A phenylalanine in a loop near the N-terminus marked this site on OLC1v1029099C1, a protein from Oldenlandia corymbosa var. corymbosa. Beside it lay a strand with backbone groups open to hydrogen bonding, and a helix with both nonpolar and charged side chains. The binder was a nanobody. All structures and binding effects described here came from computation, and none from measurement.

Target sequence: MGQEMLMFSKWEARVSAKVANASADQIWPLVKDFFGIHKYFPNLQISYGIEGKNGEIGSIRYCESCDLVKSSDDDDDDDGKKQPLVNWAKERIIGIDPNEKSLTYELIDSNIGFNSYVSTMKVATMNNCAKISDDESVGCVLEWSFSVDPVEGFKFEDLVTQYRLWLQKMAQNMKDLSQ

Starting nanobody: DVQLVESGGGLVQAGGSLRLSCAASGFTFSDYIMYWGRQAPGKGREWVSGISPNGEARAYASSVKGRFTISRDNAKNTLYLQMNNLKPEDTALYYCVKPKEKSKELEEPSFEDVYWGQGTQVTVSS

Residues are numbered sequentially along each chain, not by an antibody scheme. The phenylalanine, target F8, lay against binder Y35, W47, A59 and E108. Binder E56, R58 and Y60, in CDR2 and the adjoining framework, paired their backbone with the target strand between S9 and R14. From CDR3, E105 and L106 reached target K155, F156 and E157. Each mutant was made from the best design so far, called the parent, and compared with it.

E56H/R58I was a far poorer predicted binder than the starting design. In the parent, E56 formed a salt bridge with target R164, and R58 lay along target E12. The mutant could not be placed reliably on the target. Losing charges that complemented the site was a plausible cause, but the effects of the two mutations could not be separated.

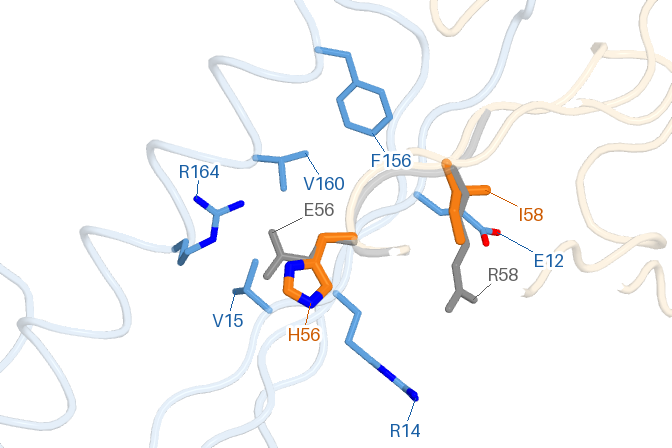
E56H/R58I laid onto the parent's pose near target E12, R14 and R164, with old side chains in gray, new ones in orange and target residues in blue. Each close-up shows one of several predicted models, with close polar atoms joined by dashes; the text goes by what most predictions agree on, which may be fewer bonds.

E108K/F111L was predicted to be beneficial and became the parent. E108 had hydrogen-bonded to the backbone of target M7 and F8. K108 still rested against both, and it also reached target L6, making a main-chain hydrogen bond there. Binder position 111 had no lasting contact with either side chain, which pointed to the lysine, although this mutant alone could not establish that.

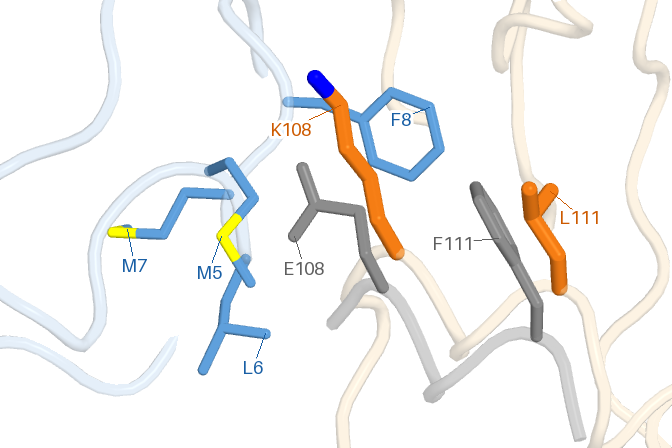
E108K/F111L with target M5, L6, M7 and F8.

K104A/K108R was predicted to be strongly deleterious. K104 had only grazed target E157, whereas K108 lay across target L6 to F8. No dependable pose emerged. Arginine kept the charge, so its broader tip may have fitted the loop badly, but the alanine could also have been responsible.

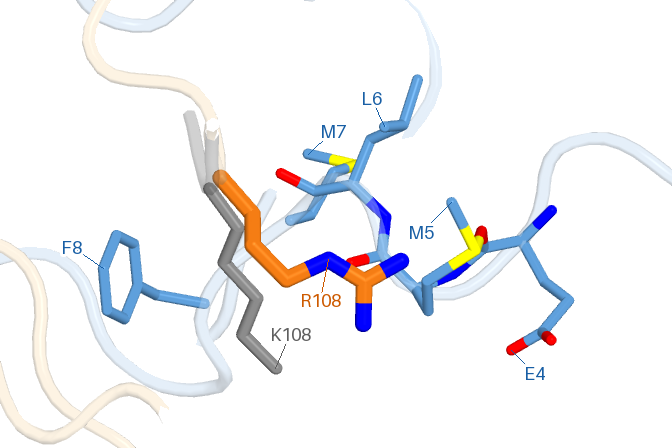
K108R laid onto the parent's pose beside target E4 to F8.

E56Y gave a much poorer predicted binder, with no well-defined placement. The glutamate had touched target V15, bonded to the backbone of R14 and paired with the charge of R164. Tyrosine could in principle keep the backbone bond, so the missing charge or the added bulk was the likelier problem.

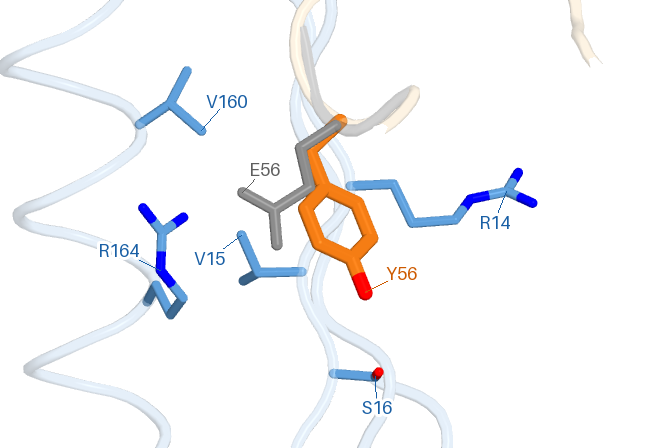
E56Y laid onto the parent's pose near target R14, V15 and R164.

Y35W, in CDR1, was predicted to be highly deleterious. The tyrosine had sat against target F8, and with tryptophan the arrangement of the complex became uncertain. Both residues are aromatic, which suggested that the space around F8 could not accommodate the larger ring system.

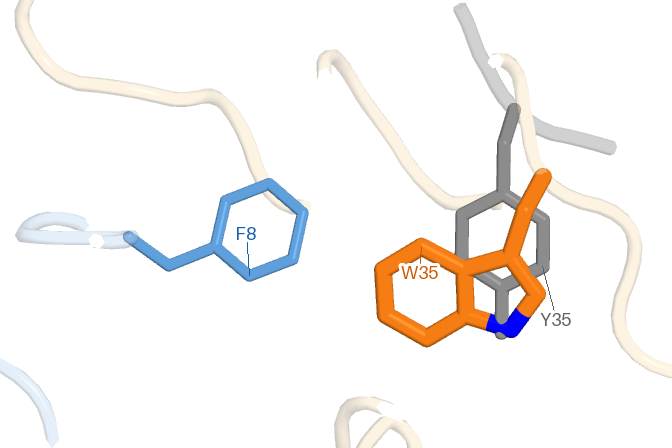
Y35W beside target F8.

With K108F, the nanobody was a far poorer predicted binder. Lysine had followed target L6, M7 and F8 with its flexible chain, while the mutant had no trustworthy pose. Those target side chains are all hydrophobic, yet a rigid ring apparently could not substitute.

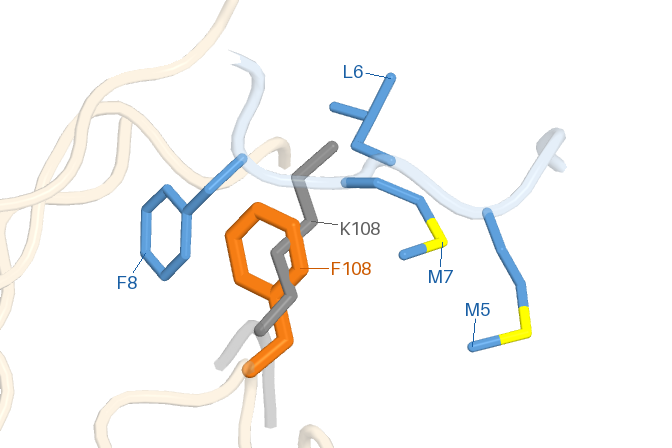
K108F with target M5 to F8.

K108I was predicted to be deleterious. Isoleucine still touched target L6, M7 and F8, but the main-chain bond to L6 disappeared, and binder W47 lost contact with F8. A side chain branched so near the backbone may have shifted how the target loop lay on the nanobody.

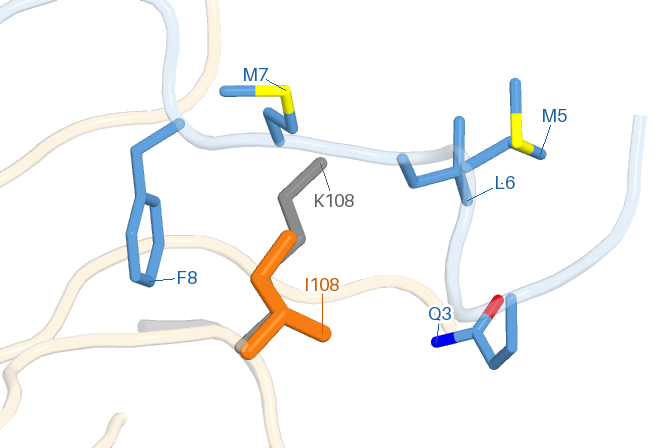
K108I with target Q3 and M5 to F8.

E56S produced a much poorer predicted binder that could not be positioned with confidence. Serine is small and polar, so crowding was an unlikely explanation. It lacked the reach and negative charge with which glutamate had met target R164, and that loss probably mattered more.

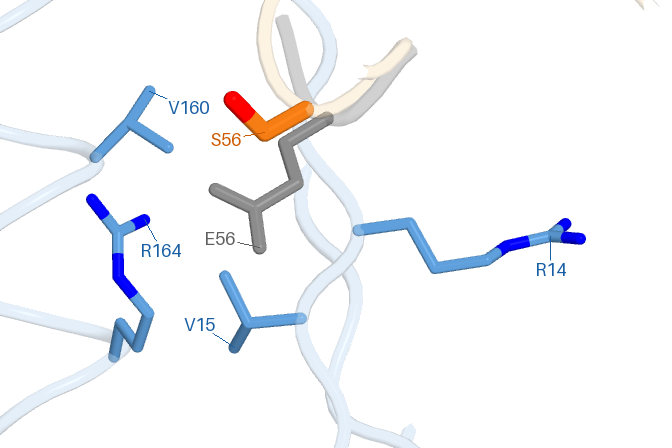
E56S laid onto the parent's pose near target R14, V15, V160 and R164.

R58K/E107V was a poorer predicted binder. K58 preserved the backbone bond and packing with target E12, and V107, like the glutamate before it, only brushed target L6 and F8. Binder E56 lost its contact with target V15. These small changes did not clearly explain the result or single out either mutation.

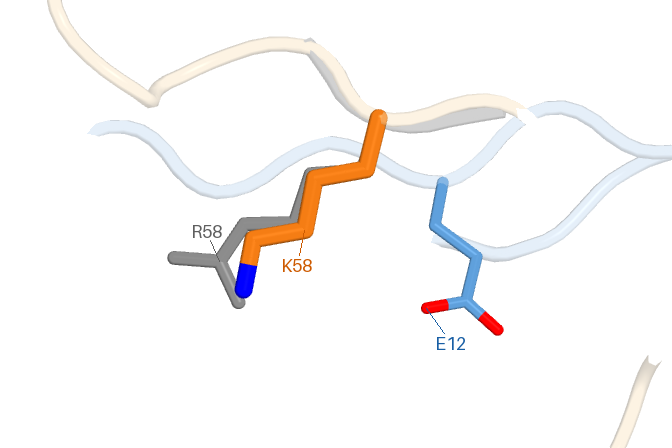
R58K beside target E12.

For R58Y, the predicted effect was deleterious. Tyrosine kept the contacts with target E12, spread onto A13 and R14, and hydrogen-bonded to the A13 backbone. However, binder Y60 lost its backbone bonds to target S9 and K10, and binder L106 came away from target F156. The local gain seemed to come at the expense of pairing farther along the strand.

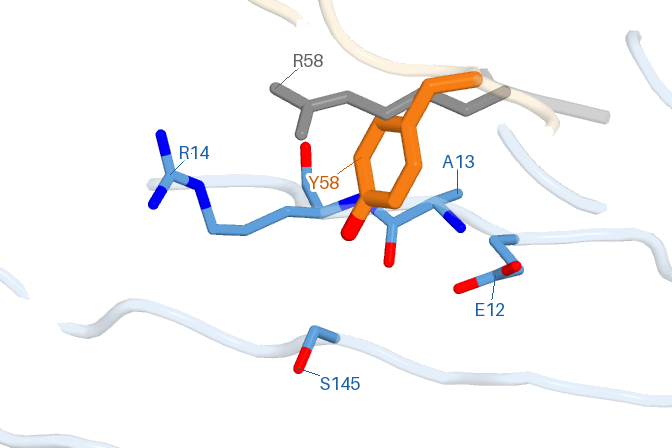
R58Y with target E12, A13, R14 and S145.

K108E, which restored the starting residue, made a poorer predicted binder. Glutamate recovered its hydrogen bonds to the backbone of target M7 and F8 but gave up the main-chain bond to L6. Because binder L111 remained, this comparison isolated position 108 and showed that lysine was favored over glutamate there.

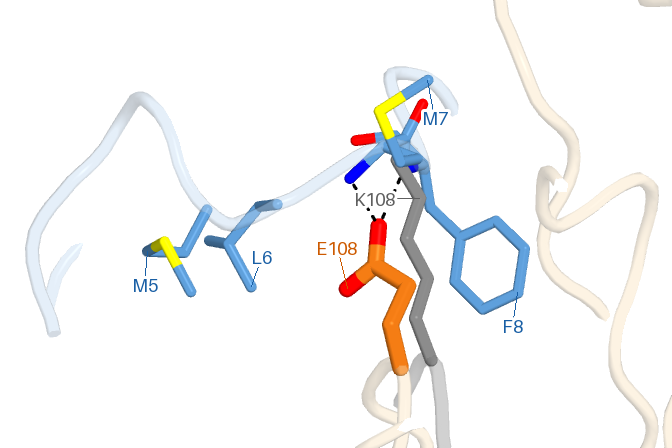
K108E with target M5 to F8.

E107M was predicted to be severely deleterious, and it left no reliable pose. E107 had made only glancing contact with target L6 and F8, so its contacts did not account for an effect this large.

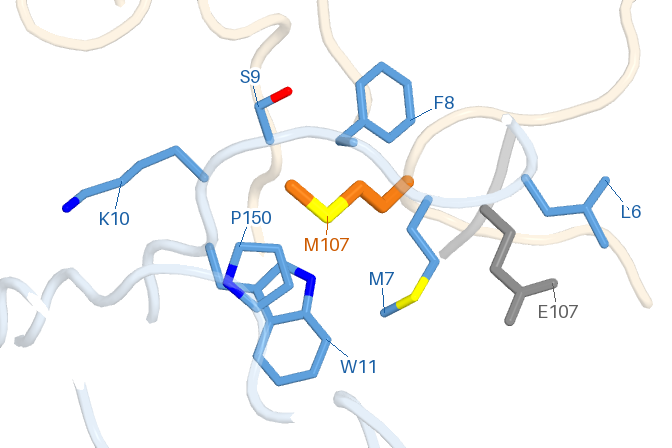
E107M laid onto the parent's pose near target L6 to W11 and P150.

The E56I mutant was a far poorer predicted binder, and its placement was unresolved. Isoleucine might have suited target V15, which the glutamate touched, but it offered nothing to target R164. Aromatic, small polar and aliphatic replacements had now fared alike, making the salt bridge the most likely common loss.

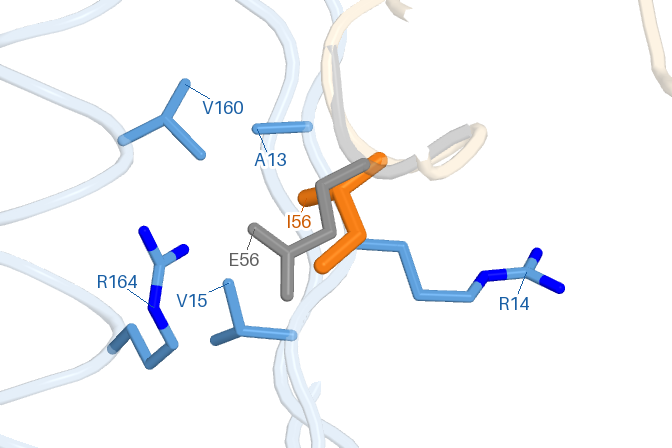
E56I laid onto the parent's pose near target R14, V15, V160 and R164.

N54Y was strongly deleterious in the prediction. The asparagine had lightly touched target R164, and tyrosine found no stable partner. Binder E107 gained contact with target W11, but binder E56 left target V15, and binder K108 lost both its packing and its backbone bond with target L6. Such scattered changes suggested that bulk in this part of CDR2 shifted the whole nanobody.

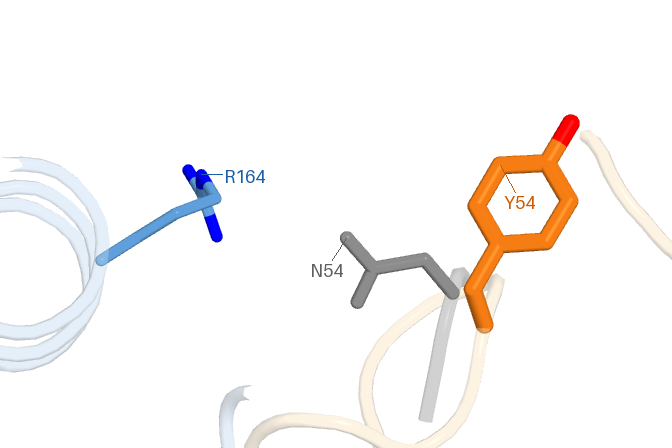
N54Y near target R164.

A57I yielded a better predicted binder and was carried forward alongside E108K/F111L. Alanine had reached only target F156, whereas isoleucine contacted W11, F156, E157 and V160. Binder A59 and L106 also settled against W11. The larger side chain appeared to fill a mostly hydrophobic space between the target's strand and helix. In exchange, binder E56 parted from target V15 and binder L106 from target F156, and binder K108 lost its backbone bond to target L6.

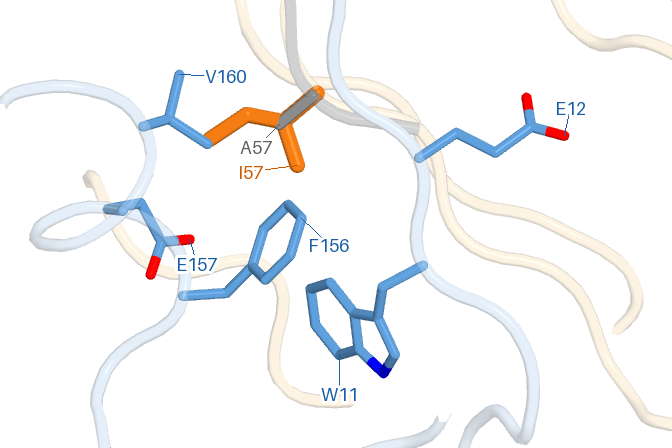
A57I among target W11, E12, F156, E157 and V160.

E105W was a much poorer predicted binder than this new parent. Glutamate had formed a salt bridge with target K155, while tryptophan lay against K155 and E157 with no charge to offer. Binder K108 regained contacts along target L6 to F8, but the added contacts apparently could not replace the ion pair.

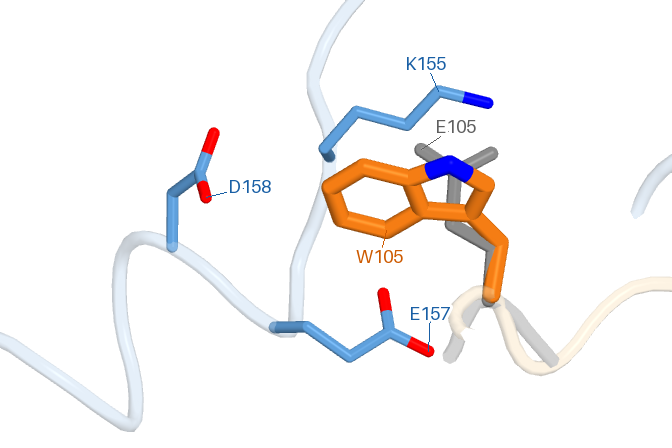
E105W with target K155, E157 and D158.

K102P was predicted to be beneficial and was kept. Neither lysine nor proline made a persistent contact with the target, so the interface gave no direct explanation. Proline restricts the backbone and may have steadied CDR3 in a suitable shape.

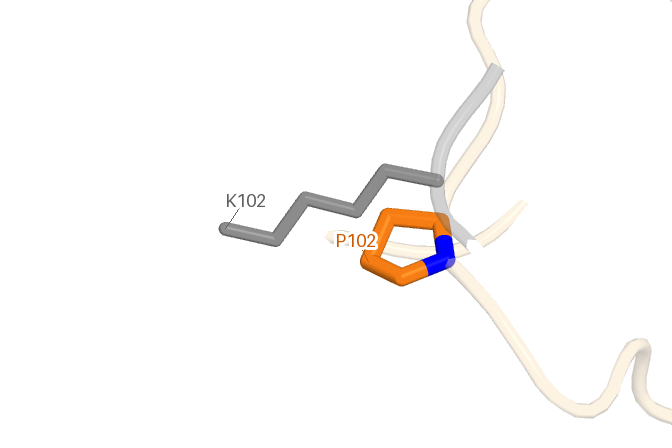
K102P, with no target residue close enough to be drawn.

R58Q was predicted to be highly deleterious. In this parent, R58 held target E12 through a backbone bond, which glutamine could also make in principle, yet the mutant had no convincing pose. Arginine's charge near E12 may have helped. Lysine had not matched it either, though that comparison was clouded by E107V.

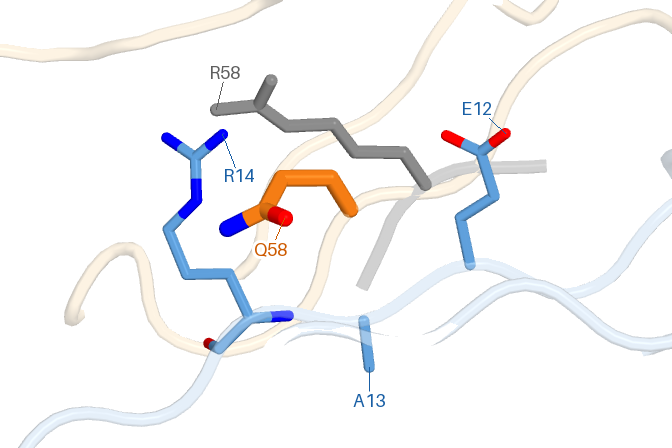
R58Q with target E12, A13 and R14.

The best design overall was A57I/K102P/E108K/F111L, a far better predicted binder than the starting nanobody, and its interface was modelled with confidence.

Final nanobody: DVQLVESGGGLVQAGGSLRLSCAASGFTFSDYIMYWGRQAPGKGREWVSGISPNGEIRAYASSVKGRFTISRDNAKNTLYLQMNNLKPEDTALYYCVKPKEPSKELEKPSLEDVYWGQGTQVTVSS

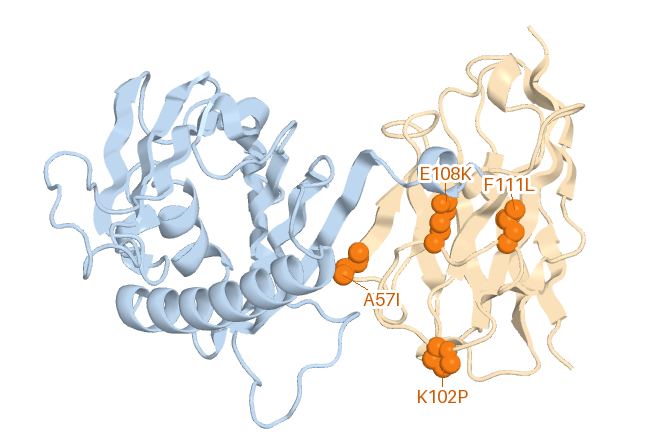
The whole final complex, with the target in pale blue, the binder in pale orange and side chains that differ from the start as orange spheres.

The predictions favored a binder that paired its backbone with the target strand from S9 to R14, here through E56, R58 and Y60, and placed complementary charges around it. The clearest preferences were for glutamate at binder position 56, facing target R164, and at 105, facing target K155. Arginine was the best residue tried at 58. Binder K65 also formed a salt bridge with target D149 in the final model, but was never varied.

Nonpolar contact was favored where the size fitted: isoleucine at binder position 57 against target W11, F156 and V160, with binder A59 and L106 also on W11, and binder Y35, W47 and A59 around target F8. In CDR3, the predictions preferred proline at 102 and lysine at 108, although neither held a steady target contact in the final model, and the contribution of L111 was never isolated. They argued against removing either salt-bridging glutamate, replacing E107 with methionine, or introducing a large aromatic side chain at binder positions 54, 58 or 108, or a larger one at 35. Extra local contact did not pay when it cost strand pairing or a salt bridge.